# Mutating a nanobody against a Crenobacter HemN C-terminal domain

A glutamate stands out on one helix of this binding site, a negative charge beside a largely hydrophobic surface. The target is a HemN C-terminal domain-containing protein from Crenobacter, possibly just one domain of it, and the binder is a nanobody. All structures here are modelled, so read every binding effect as a prediction rather than a measurement.

Target sequence: MPYFVDTLIAGQQRPDEATRLRRQKFTLALLEALDECAVHGMPATLFINACTPYGLRPPDAERFLAELTGQGLIAACEGTLKITLAGQHQRAQLAAHLS

Starting nanobody: QVQLVESGGGLVQAGGSLRLSCAASGRTFSISATGWFRQAPGKEREFVAAISWDGGDTYYADSVKGRFTISRDNAKNTVYLQMNSLKPEDTAVYYCAATSRRRDGPFAFLAFAYWGQGTQVTVSS

Predicted starting complex, target first:
Amino acid sequence: MPYFVDTLIAGQQRPDEATRLRRQKFTLALLEALDECAVHGMPATLFINACTPYGLRPPDAERFLAELTGQGLIAACEGTLKITLAGQHQRAQLAAHLS
Amino acid sequence: QVQLVESGGGLVQAGGSLRLSCAASGRTFSISATGWFRQAPGKEREFVAAISWDGGDTYYADSVKGRFTISRDNAKNTVYLQMNSLKPEDTAVYYCAATSRRRDGPFAFLAFAYWGQGTQVTVSS
């Protein structure tokens, strides 16, 4: 999937349904994982580095996290990512929508 | 359930080496990602290194790249951290952690749910 993650970034001209769906699935997977580790959180740098082989360069991964943070779905505390209550709500809505 | 026990910590002079071991028990170890974290006094716990379930992917904090090597031996249910060229700044309690299940793609290292009790590493000048 060399270009799968490249299409997740906001600012794409007129994203098509397939791109929107891939973004939704990627977002759901991240929120589900963060919900499982809510007490301990997730090191942001580990996630960013793990994205690179899948075509999401570090600046783009950082932008994606910043967008989710700006939407209030996640928070970063001292480099650790955690899901918020709004993020848990969005996770449930995405899981229902995408089933 | 997974139980993790770290060993191999101790006192070492700067420039020396240590090998930490993380022995795991339970049916999920061979399919879960494992990582090493450390916590120095008065500081937050920080990521050190991680290895995927099959050993195919490894990641390191910038502060340890080139000096530390993570590896795994699934036959022994053990993950190792080889620490070379140790510095006083590496002094910390080192924790082994494992994910609760296998995930694919960039999510392979999320949700470290199982943690060991820690082993002390002290690097003297």
């Amino acid at each position: 999937m060399p270009y799968f993650v490249d299409t997740l970034i906001a600012g794409q001209q007129r994203p098509d349904e397939a791109t929107r769906l891939r973004r939704q699935k990627f977002t759901l997977a991240l929120l589900e994982a963060l919900d499982e580790c809510a007490v301990h959180g997730m090191p942001a740098t580990l996630f960013i580095n793990a994205c690179t082989p899948y075509g999401l360069r570090p600046p783009d991964a950082e932008r994606f996290l910043a967008e989710l943070t700006g939407q209030g779905l996640i928070a970063a505390c001292e480099g650790t990512l955690k899901i918020t209550l709004a993020g848990q709500h969005q996770r449930a809505q995405l899981a229902a929508h995408l089933s | 359930q997974v139980q993790l026990v770290e060993s191999g910590g101790g006192l070492v002079q700067a420039g020396g080496s240590l090998r930490l071991s993380c022995a795991a028990s339970g049916r999920t170890f061979s399919i879960s990602a494992t990582g090493w974290f450390r916590q120095a006094p008065g500081k937050e716990r920080e990521f050190v290194a991680a290895i995927s379930w099959d050993g195919g992917d490894t990641y390191y904090a910038d502060s340890v790249k080139g000096r530390f090597t993570i590896s795994r031996d699934n036959a022994k249910n053990t993950v190792y951290l080889q620490m070379n060229s140790l510095k006083p700044e590496d002094t910390a309690v080192y924790y082994c952690a494992a994910t609760s299940r296998r995930r694919d793609g960039p999510f392979a290292f999320l949700a470290f749910a199982y943690w060991g009790q820690g082993t002390q590493v002290t690097v003297s000048s």

Numbering runs sequentially along each chain, not by an antibody scheme. Every mutation is made in the nanobody, and each variant is compared with the working design, the best so far.

## Pro106Leu

Problem: Pro106, in the binder's CDR3 loop, rests against target Tyr54. In the computational model, does Pro106Leu tighten or loosen the complex?

Solution: Neither; the modelled complex is about as tight. Leucine keeps Tyr54 and also reaches target Phe26 and Ala29, perhaps offsetting the loss of proline's rigidity. Proline stays.

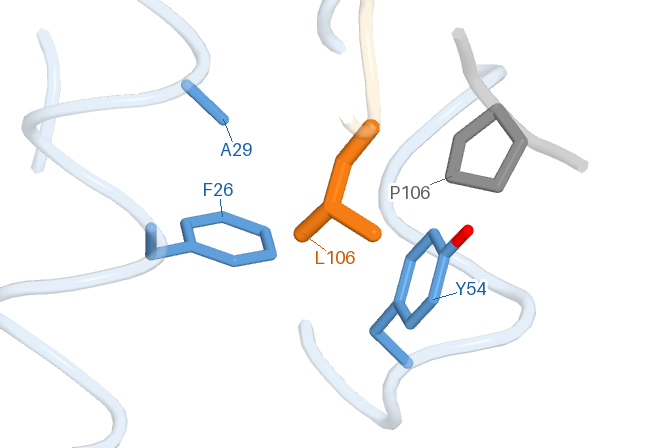
Pro106Leu with target Phe26, Ala29 and Tyr54; close-ups show the old side chain gray, the new one orange and target residues blue. Throughout, dashed lines are the polar contacts of just the one model drawn; the text goes by what most predictions agree on, which may be fewer bonds.

## Phe107Trp

Problem: CDR3's Phe107 sits in a hydrophobic patch of target Phe26, Ala29, Leu30 and Phe47. Would Phe107Trp be expected to raise or lower binding?

Solution: Neither, most likely. The larger ring retains only Phe26 and Ala29, while binder Ser100 gains a hydrogen bond to target Glu36. Loss and gain may cancel, and the mutation is dropped.

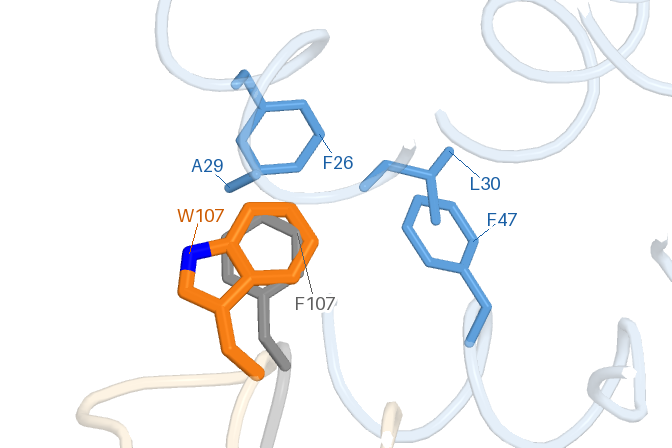
Phe107Trp with target Phe26, Ala29, Leu30 and Phe47.

## Phe112Leu

Problem: Phe112, further along CDR3, lies against target Leu46. Does Phe112Leu leave predicted binding intact?

Solution: No, it impairs binding in the model, which finds no reliable placement for the variant. Leucine is hydrophobic too, so the ring's size or flat shape may be what matters.

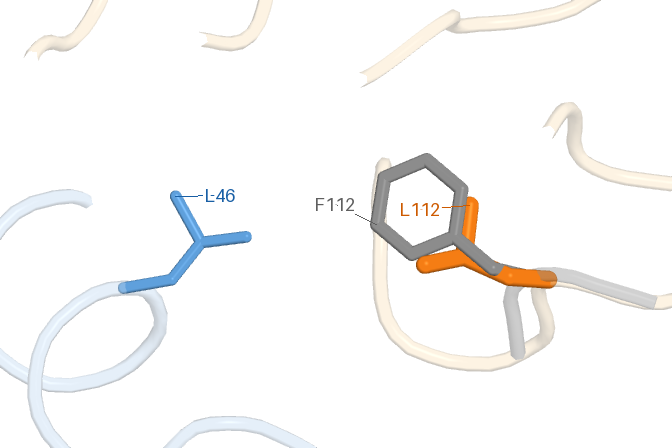
Phe112Leu with target Leu46.

## Pro106Phe

Problem: Pro106Phe puts an aromatic ring where proline meets target Tyr54. Is predicted binding up, down or flat?

Solution: Down, and how the variant docks is uncertain. Since leucine is tolerated in this same design, the stiffer, bulkier phenyl group may be harder to accommodate.

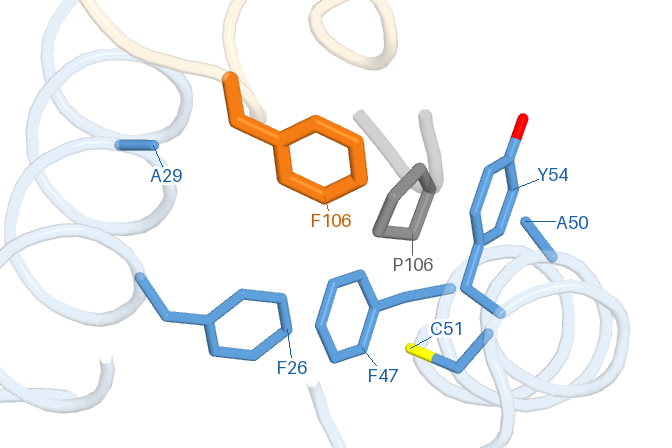
Pro106Phe with target residues including Phe26, Ala50 and Tyr54.

## Tyr59Asn

Problem: Tyr59, in CDR2, covers target Leu46, Asn49 and Ala50. Will Tyr59Asn let the modelled binder engage the target more strongly?

Solution: No, about as strongly. The short, polar asparagine makes no lasting contact with the target, which suggests that tyrosine's contacts contribute little. With nothing gained, the working design keeps Tyr59.

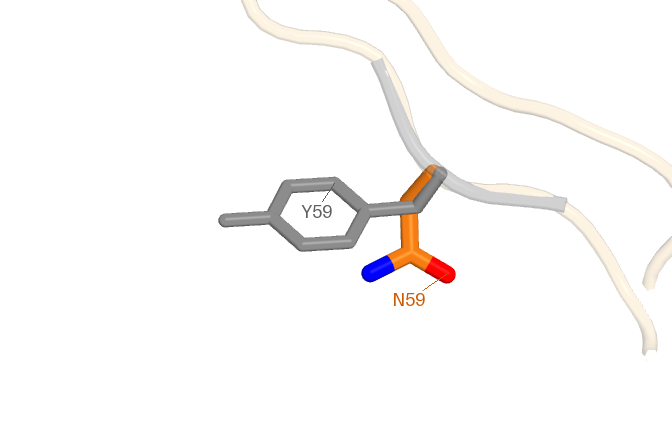
Tyr59Asn, with no target residue close enough to be drawn.

## Phe107Leu

Problem: Suppose Phe107Leu puts a smaller, aliphatic side chain against target Phe26, Ala29, Leu30 and Phe47. What happens to predicted binding?

Solution: It improves, and Leu107 joins the working design. Leucine keeps all those neighbours, and binder Pro106 gains contacts with target Phe4 and Ala50. The slimmer side chain probably lets the loop settle more closely, as neither phenylalanine nor tryptophan does.

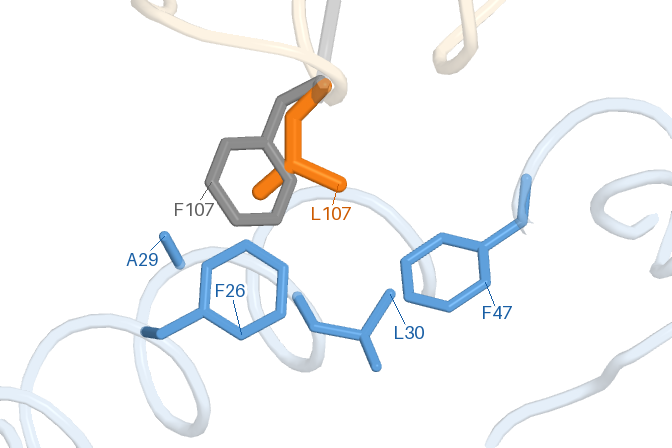
Phe107Leu with target Phe26, Ala29, Leu30 and Phe47.

## Phe112Met

Problem: Phe112Met replaces the ring beside target Leu46 with a flexible, sulfur-containing chain. Does the modelled complex tighten or loosen?

Solution: It loosens greatly, with no dependable binding mode. Both leucine and methionine fall short here, suggesting that the aromatic ring supplies a shape, against the target or within CDR3, that hydrophobicity alone cannot.

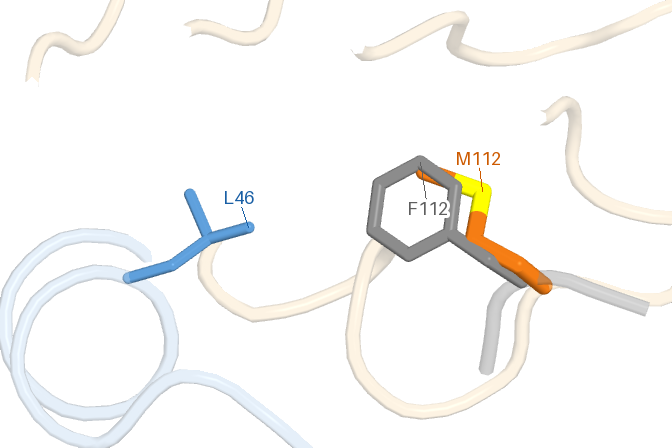
Phe112Met with target Leu46.

## Pro106Ile

Problem: Binder Pro106 now nestles among target Phe4, Phe26, Ala50, Cys51 and Tyr54. Would Pro106Ile be expected to raise or lower binding?

Solution: Lower it, most likely. The model cannot place this variant with confidence. Isoleucine branches right next to the backbone and may suit this enclosed spot less well than proline's compact ring.

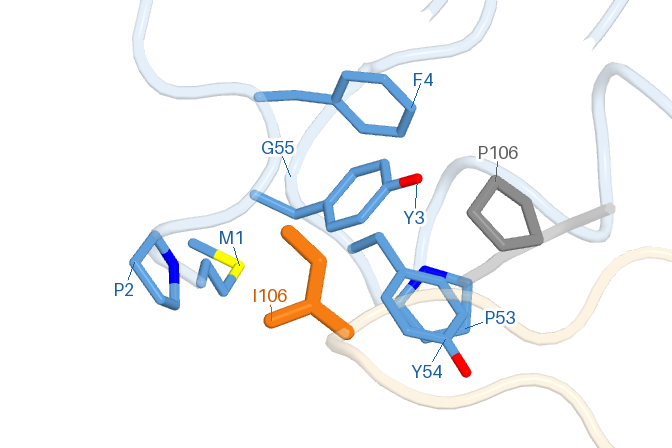
Pro106Ile with target residues including Tyr3, Phe4 and Tyr54.

## Pro106Gly

Problem: Pro106Gly removes the side chain from that same niche. Does it leave predicted binding intact?

Solution: No, it impairs it severely, and no trustworthy pose emerges. Glycine offers no hydrophobic side chain and frees the backbone that proline restrains; either could be costly.

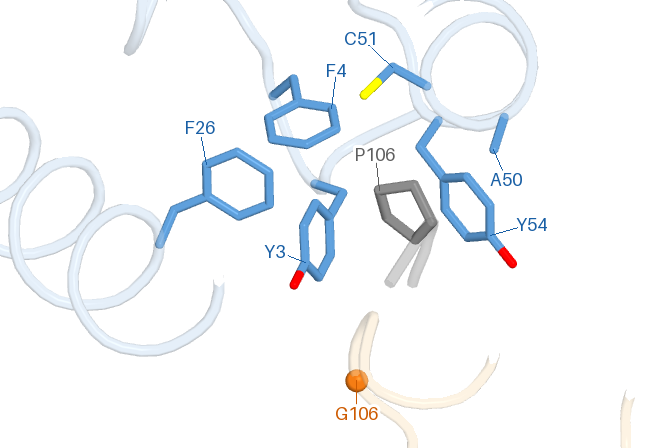
Pro106Gly with target residues including Phe4, Phe26 and Tyr54.

## Ala111Leu

Problem: CDR3's Ala111 sits against Ala33 and Glu36 on a target helix. After Ala111Leu, is predicted binding up, down or flat?

Solution: Sharply down, with the binder's position left in doubt. Where a methyl group already touches the helix, there is probably no room for leucine.

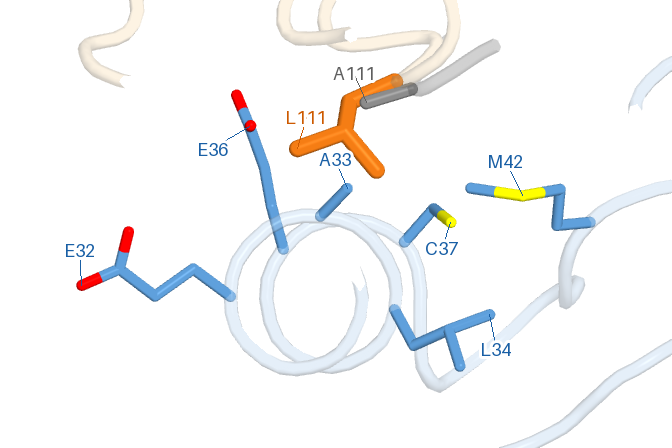
Ala111Leu with target residues including Ala33, Glu36 and Met42.

## Pro106Thr

Problem: Pro106Thr brings a hydroxyl to where proline meets target Phe4, Phe26, Ala50, Cys51 and Tyr54. Will the modelled binder engage more strongly?

Solution: No, far less strongly, and its docking is unresolved. Threonine is close to proline in size, but it lacks the ring and may bury a polar group without a partner.

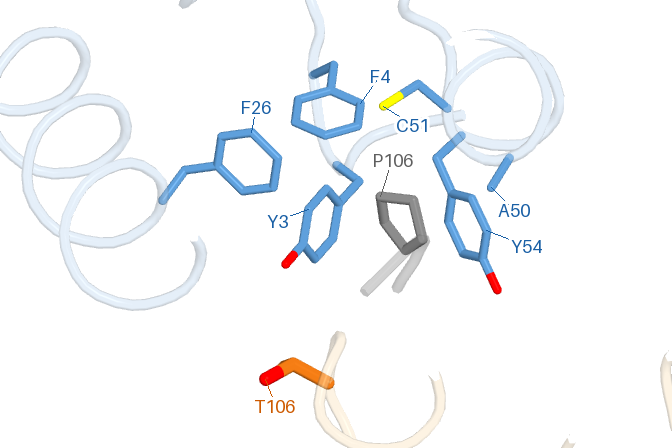
Pro106Thr with target residues including Phe4, Phe26 and Tyr54.

## Arg103Lys

Problem: CDR3's Arg103 touches target Ala33 and forms a salt bridge with Glu36. Suppose Arg103Lys is introduced, preserving the charge. What happens to predicted binding?

Solution: It weakens, and the model settles on no convincing complex. Charge alone seems insufficient; arginine's longer reach and broad hydrogen-bonding head may suit the glutamate better.

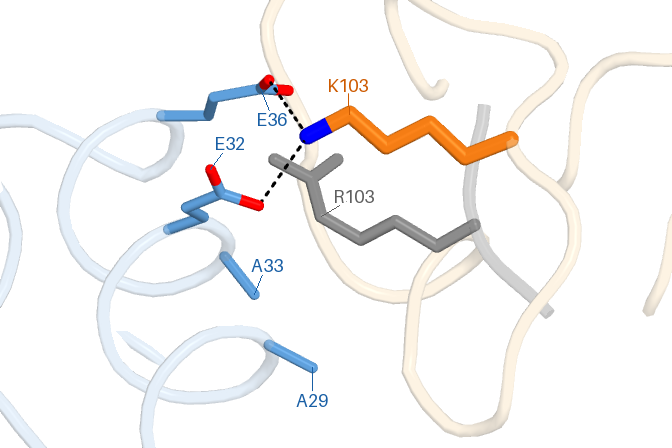
Arg103Lys with target Ala29, Glu32, Ala33 and Glu36.

## Pro106Leu alongside Leu107

Problem: Pro106Leu returns, now with Leu107 next door and the proline surrounded by target Phe4, Phe26, Ala50, Cys51 and Tyr54. Does the modelled complex tighten or loosen?

Solution: It loosens greatly, leaving no reliable pose. The same mutation is neutral beside Phe107, so context matters. Leu107 plausibly seats the loop in a way that depends on proline's shape.

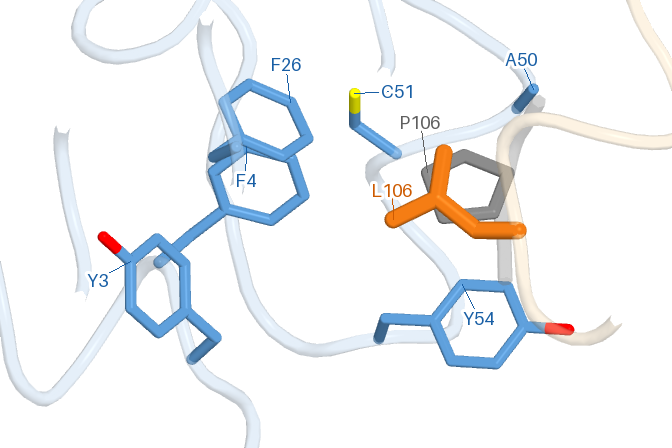
Pro106Leu with target residues including Phe4, Phe26 and Tyr54.

## Gly105Ser

Problem: CDR3's Gly105 only grazes target Tyr3 and Tyr54. Would Gly105Ser be expected to raise or lower binding?

Solution: Raise it, most likely, and by a wide margin; Ser105 enters the working design. Serine merely brushes target Glu32, while binder Arg103 loses touch with target Ala33, and binder Pro106 with target Ala50 and Cys51. These contacts do not explain the gain. Replacing glycine may steady the loop.

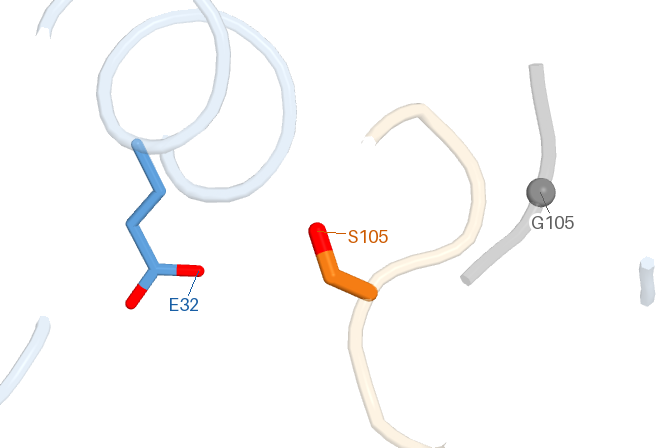
Gly105Ser with target Glu32.

## Ile31Asp

Problem: Ile31, in CDR1, has no persistent contact with the target. Does Ile31Asp leave predicted binding intact?

Solution: No, it impairs it severely. Aspartate has no steady target contact either, and binder Ser100 even gains a hydrogen bond to target Glu36, so the contacts give no explanation. Isoleucine may support the binder's own loops, or negative charge may be unwelcome.

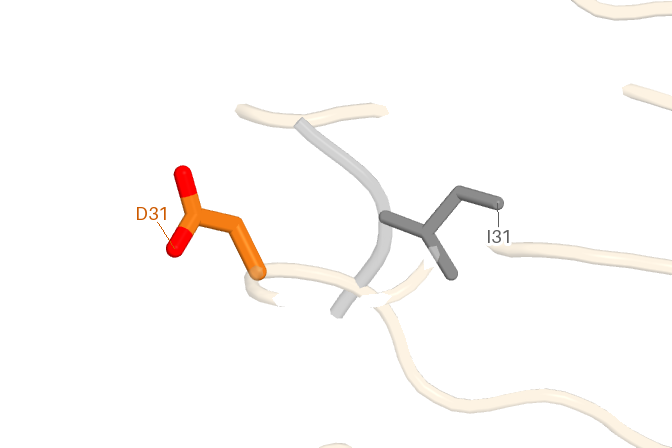
Ile31Asp, with no target residue near enough to be drawn.

## Ala111His

Problem: In the current working design, binder Ala111 faces target Ala33. After Ala111His, is predicted binding up, down or flat?

Solution: Far down, with no well-defined docking. Polar histidine fares badly just as nonpolar leucine does, which points to size as the likely obstacle.

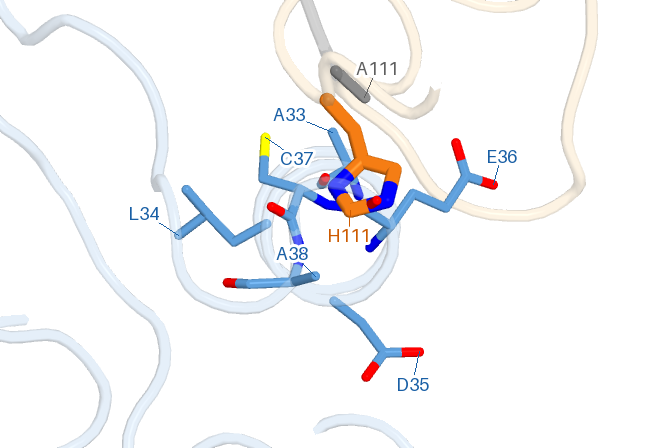
Ala111His with target residues including Ala33, Glu36 and Cys37.

## Pro106Ala

Problem: With Ser105 beside it, binder Pro106 contacts target Tyr3 and Ala29. Will Pro106Ala let the modelled binder engage more strongly?

Solution: No, far less strongly. Alanine only skims target Ala29 and Tyr54. Once Leu107 is present, every replacement tried, large or small, does worse, suggesting that the proline ring itself matters.

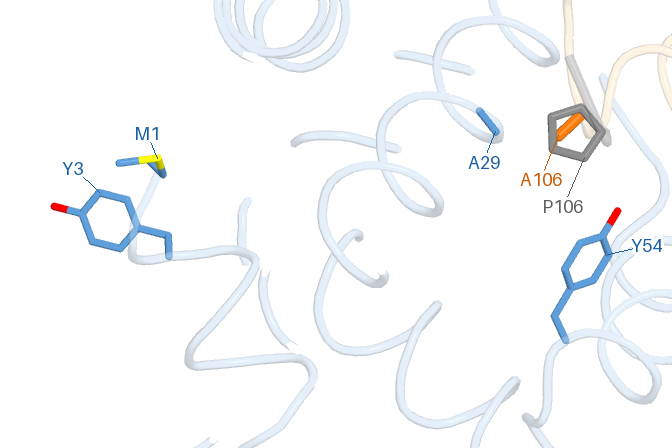
Pro106Ala with target Met1, Tyr3, Ala29 and Tyr54.

## Ala113Val

Problem: Ala113, near the end of CDR3, just reaches target Glu36. Suppose Ala113Val is introduced. What happens to predicted binding?

Solution: It improves, and Val113 joins the working design. Valine makes firm contact with Glu36, probably closing a small gap. Even a charged residue has a carbon stem for a hydrophobic group to lean on.

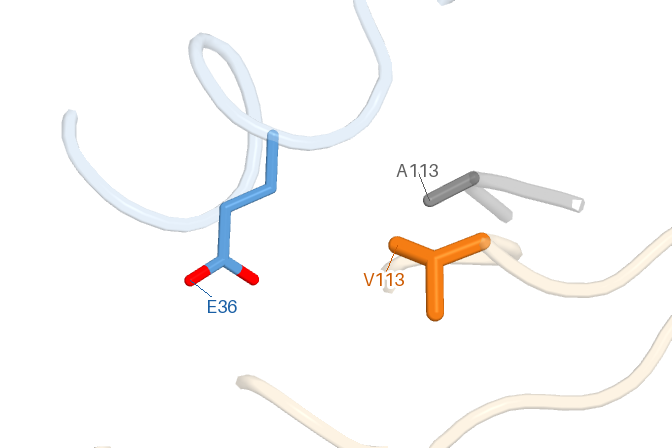
Ala113Val with target Glu36.

## Tyr59Phe

Problem: Tyr59Phe removes the hydroxyl from the CDR2 ring lying over target Leu46, Asn49 and Ala50. Does the modelled complex tighten or loosen?

Solution: Neither; it is essentially unchanged. Phenylalanine keeps the same contacts, so the hydroxyl appears dispensable, in keeping with the tolerance of asparagine. Tyr59 stays.

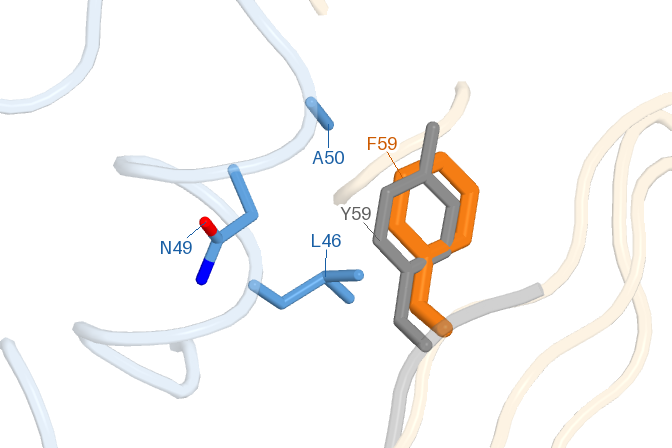
Tyr59Phe with target Leu46, Asn49 and Ala50.

## The resulting design

The best design overall carries Gly105Ser/Phe107Leu/Ala113Val. It is predicted to bind far better than the starting nanobody, and its interface is modelled with confidence.

Final sequence: QVQLVESGGGLVQAGGSLRLSCAASGRTFSISATGWFRQAPGKEREFVAAISWDGGDTYYADSVKGRFTISRDNAKNTVYLQMNSLKPEDTAVYYCAATSRRRDSPLAFLAFVYWGQGTQVTVSS

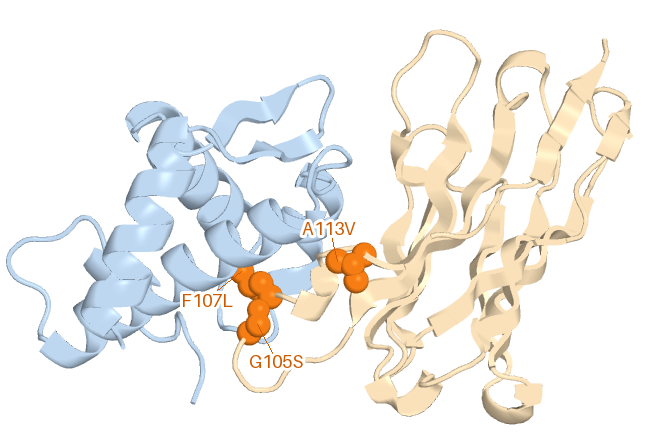
The whole final complex, with the target pale blue, the binder pale orange and the side chains that differ from the start as orange spheres.

## What this target wants from a binder

The predictions favor a mostly hydrophobic CDR3 with closely matched side chains. At binder position 107 they prefer leucine to an aromatic ring, facing target Phe26, Ala29 and Leu30. Beside it they favor Pro106, which in the final model touches target Tyr3 and Ala29 and hydrogen-bonds to Tyr54 through its backbone, and serine over glycine at 105. Position 111 is best kept as small as alanine against target Ala33, and 112 as phenylalanine against target Leu46.

Around target Glu36, the predictions favor Val113 and a nearby arginine. The salt bridge comes from binder Arg103 at the start but from Arg102 in the final model, so the partner can shift.

Other contacts in the final model go untested. Binder Phe109 meets target Ala50 and Tyr54, and binder Leu110 meets target Met42, Leu46 and Phe47. In the framework, binder Phe37 and Phe47 flank target Pro43, and binder Trp115 lies against target His40. Binder position 59, though in contact, appears permissive.

The predictions argue against replacing Pro106 beside Leu107, adding bulk at 111, swapping the ring at 112 for an aliphatic chain, trading Arg103 for lysine, or placing aspartate at 31.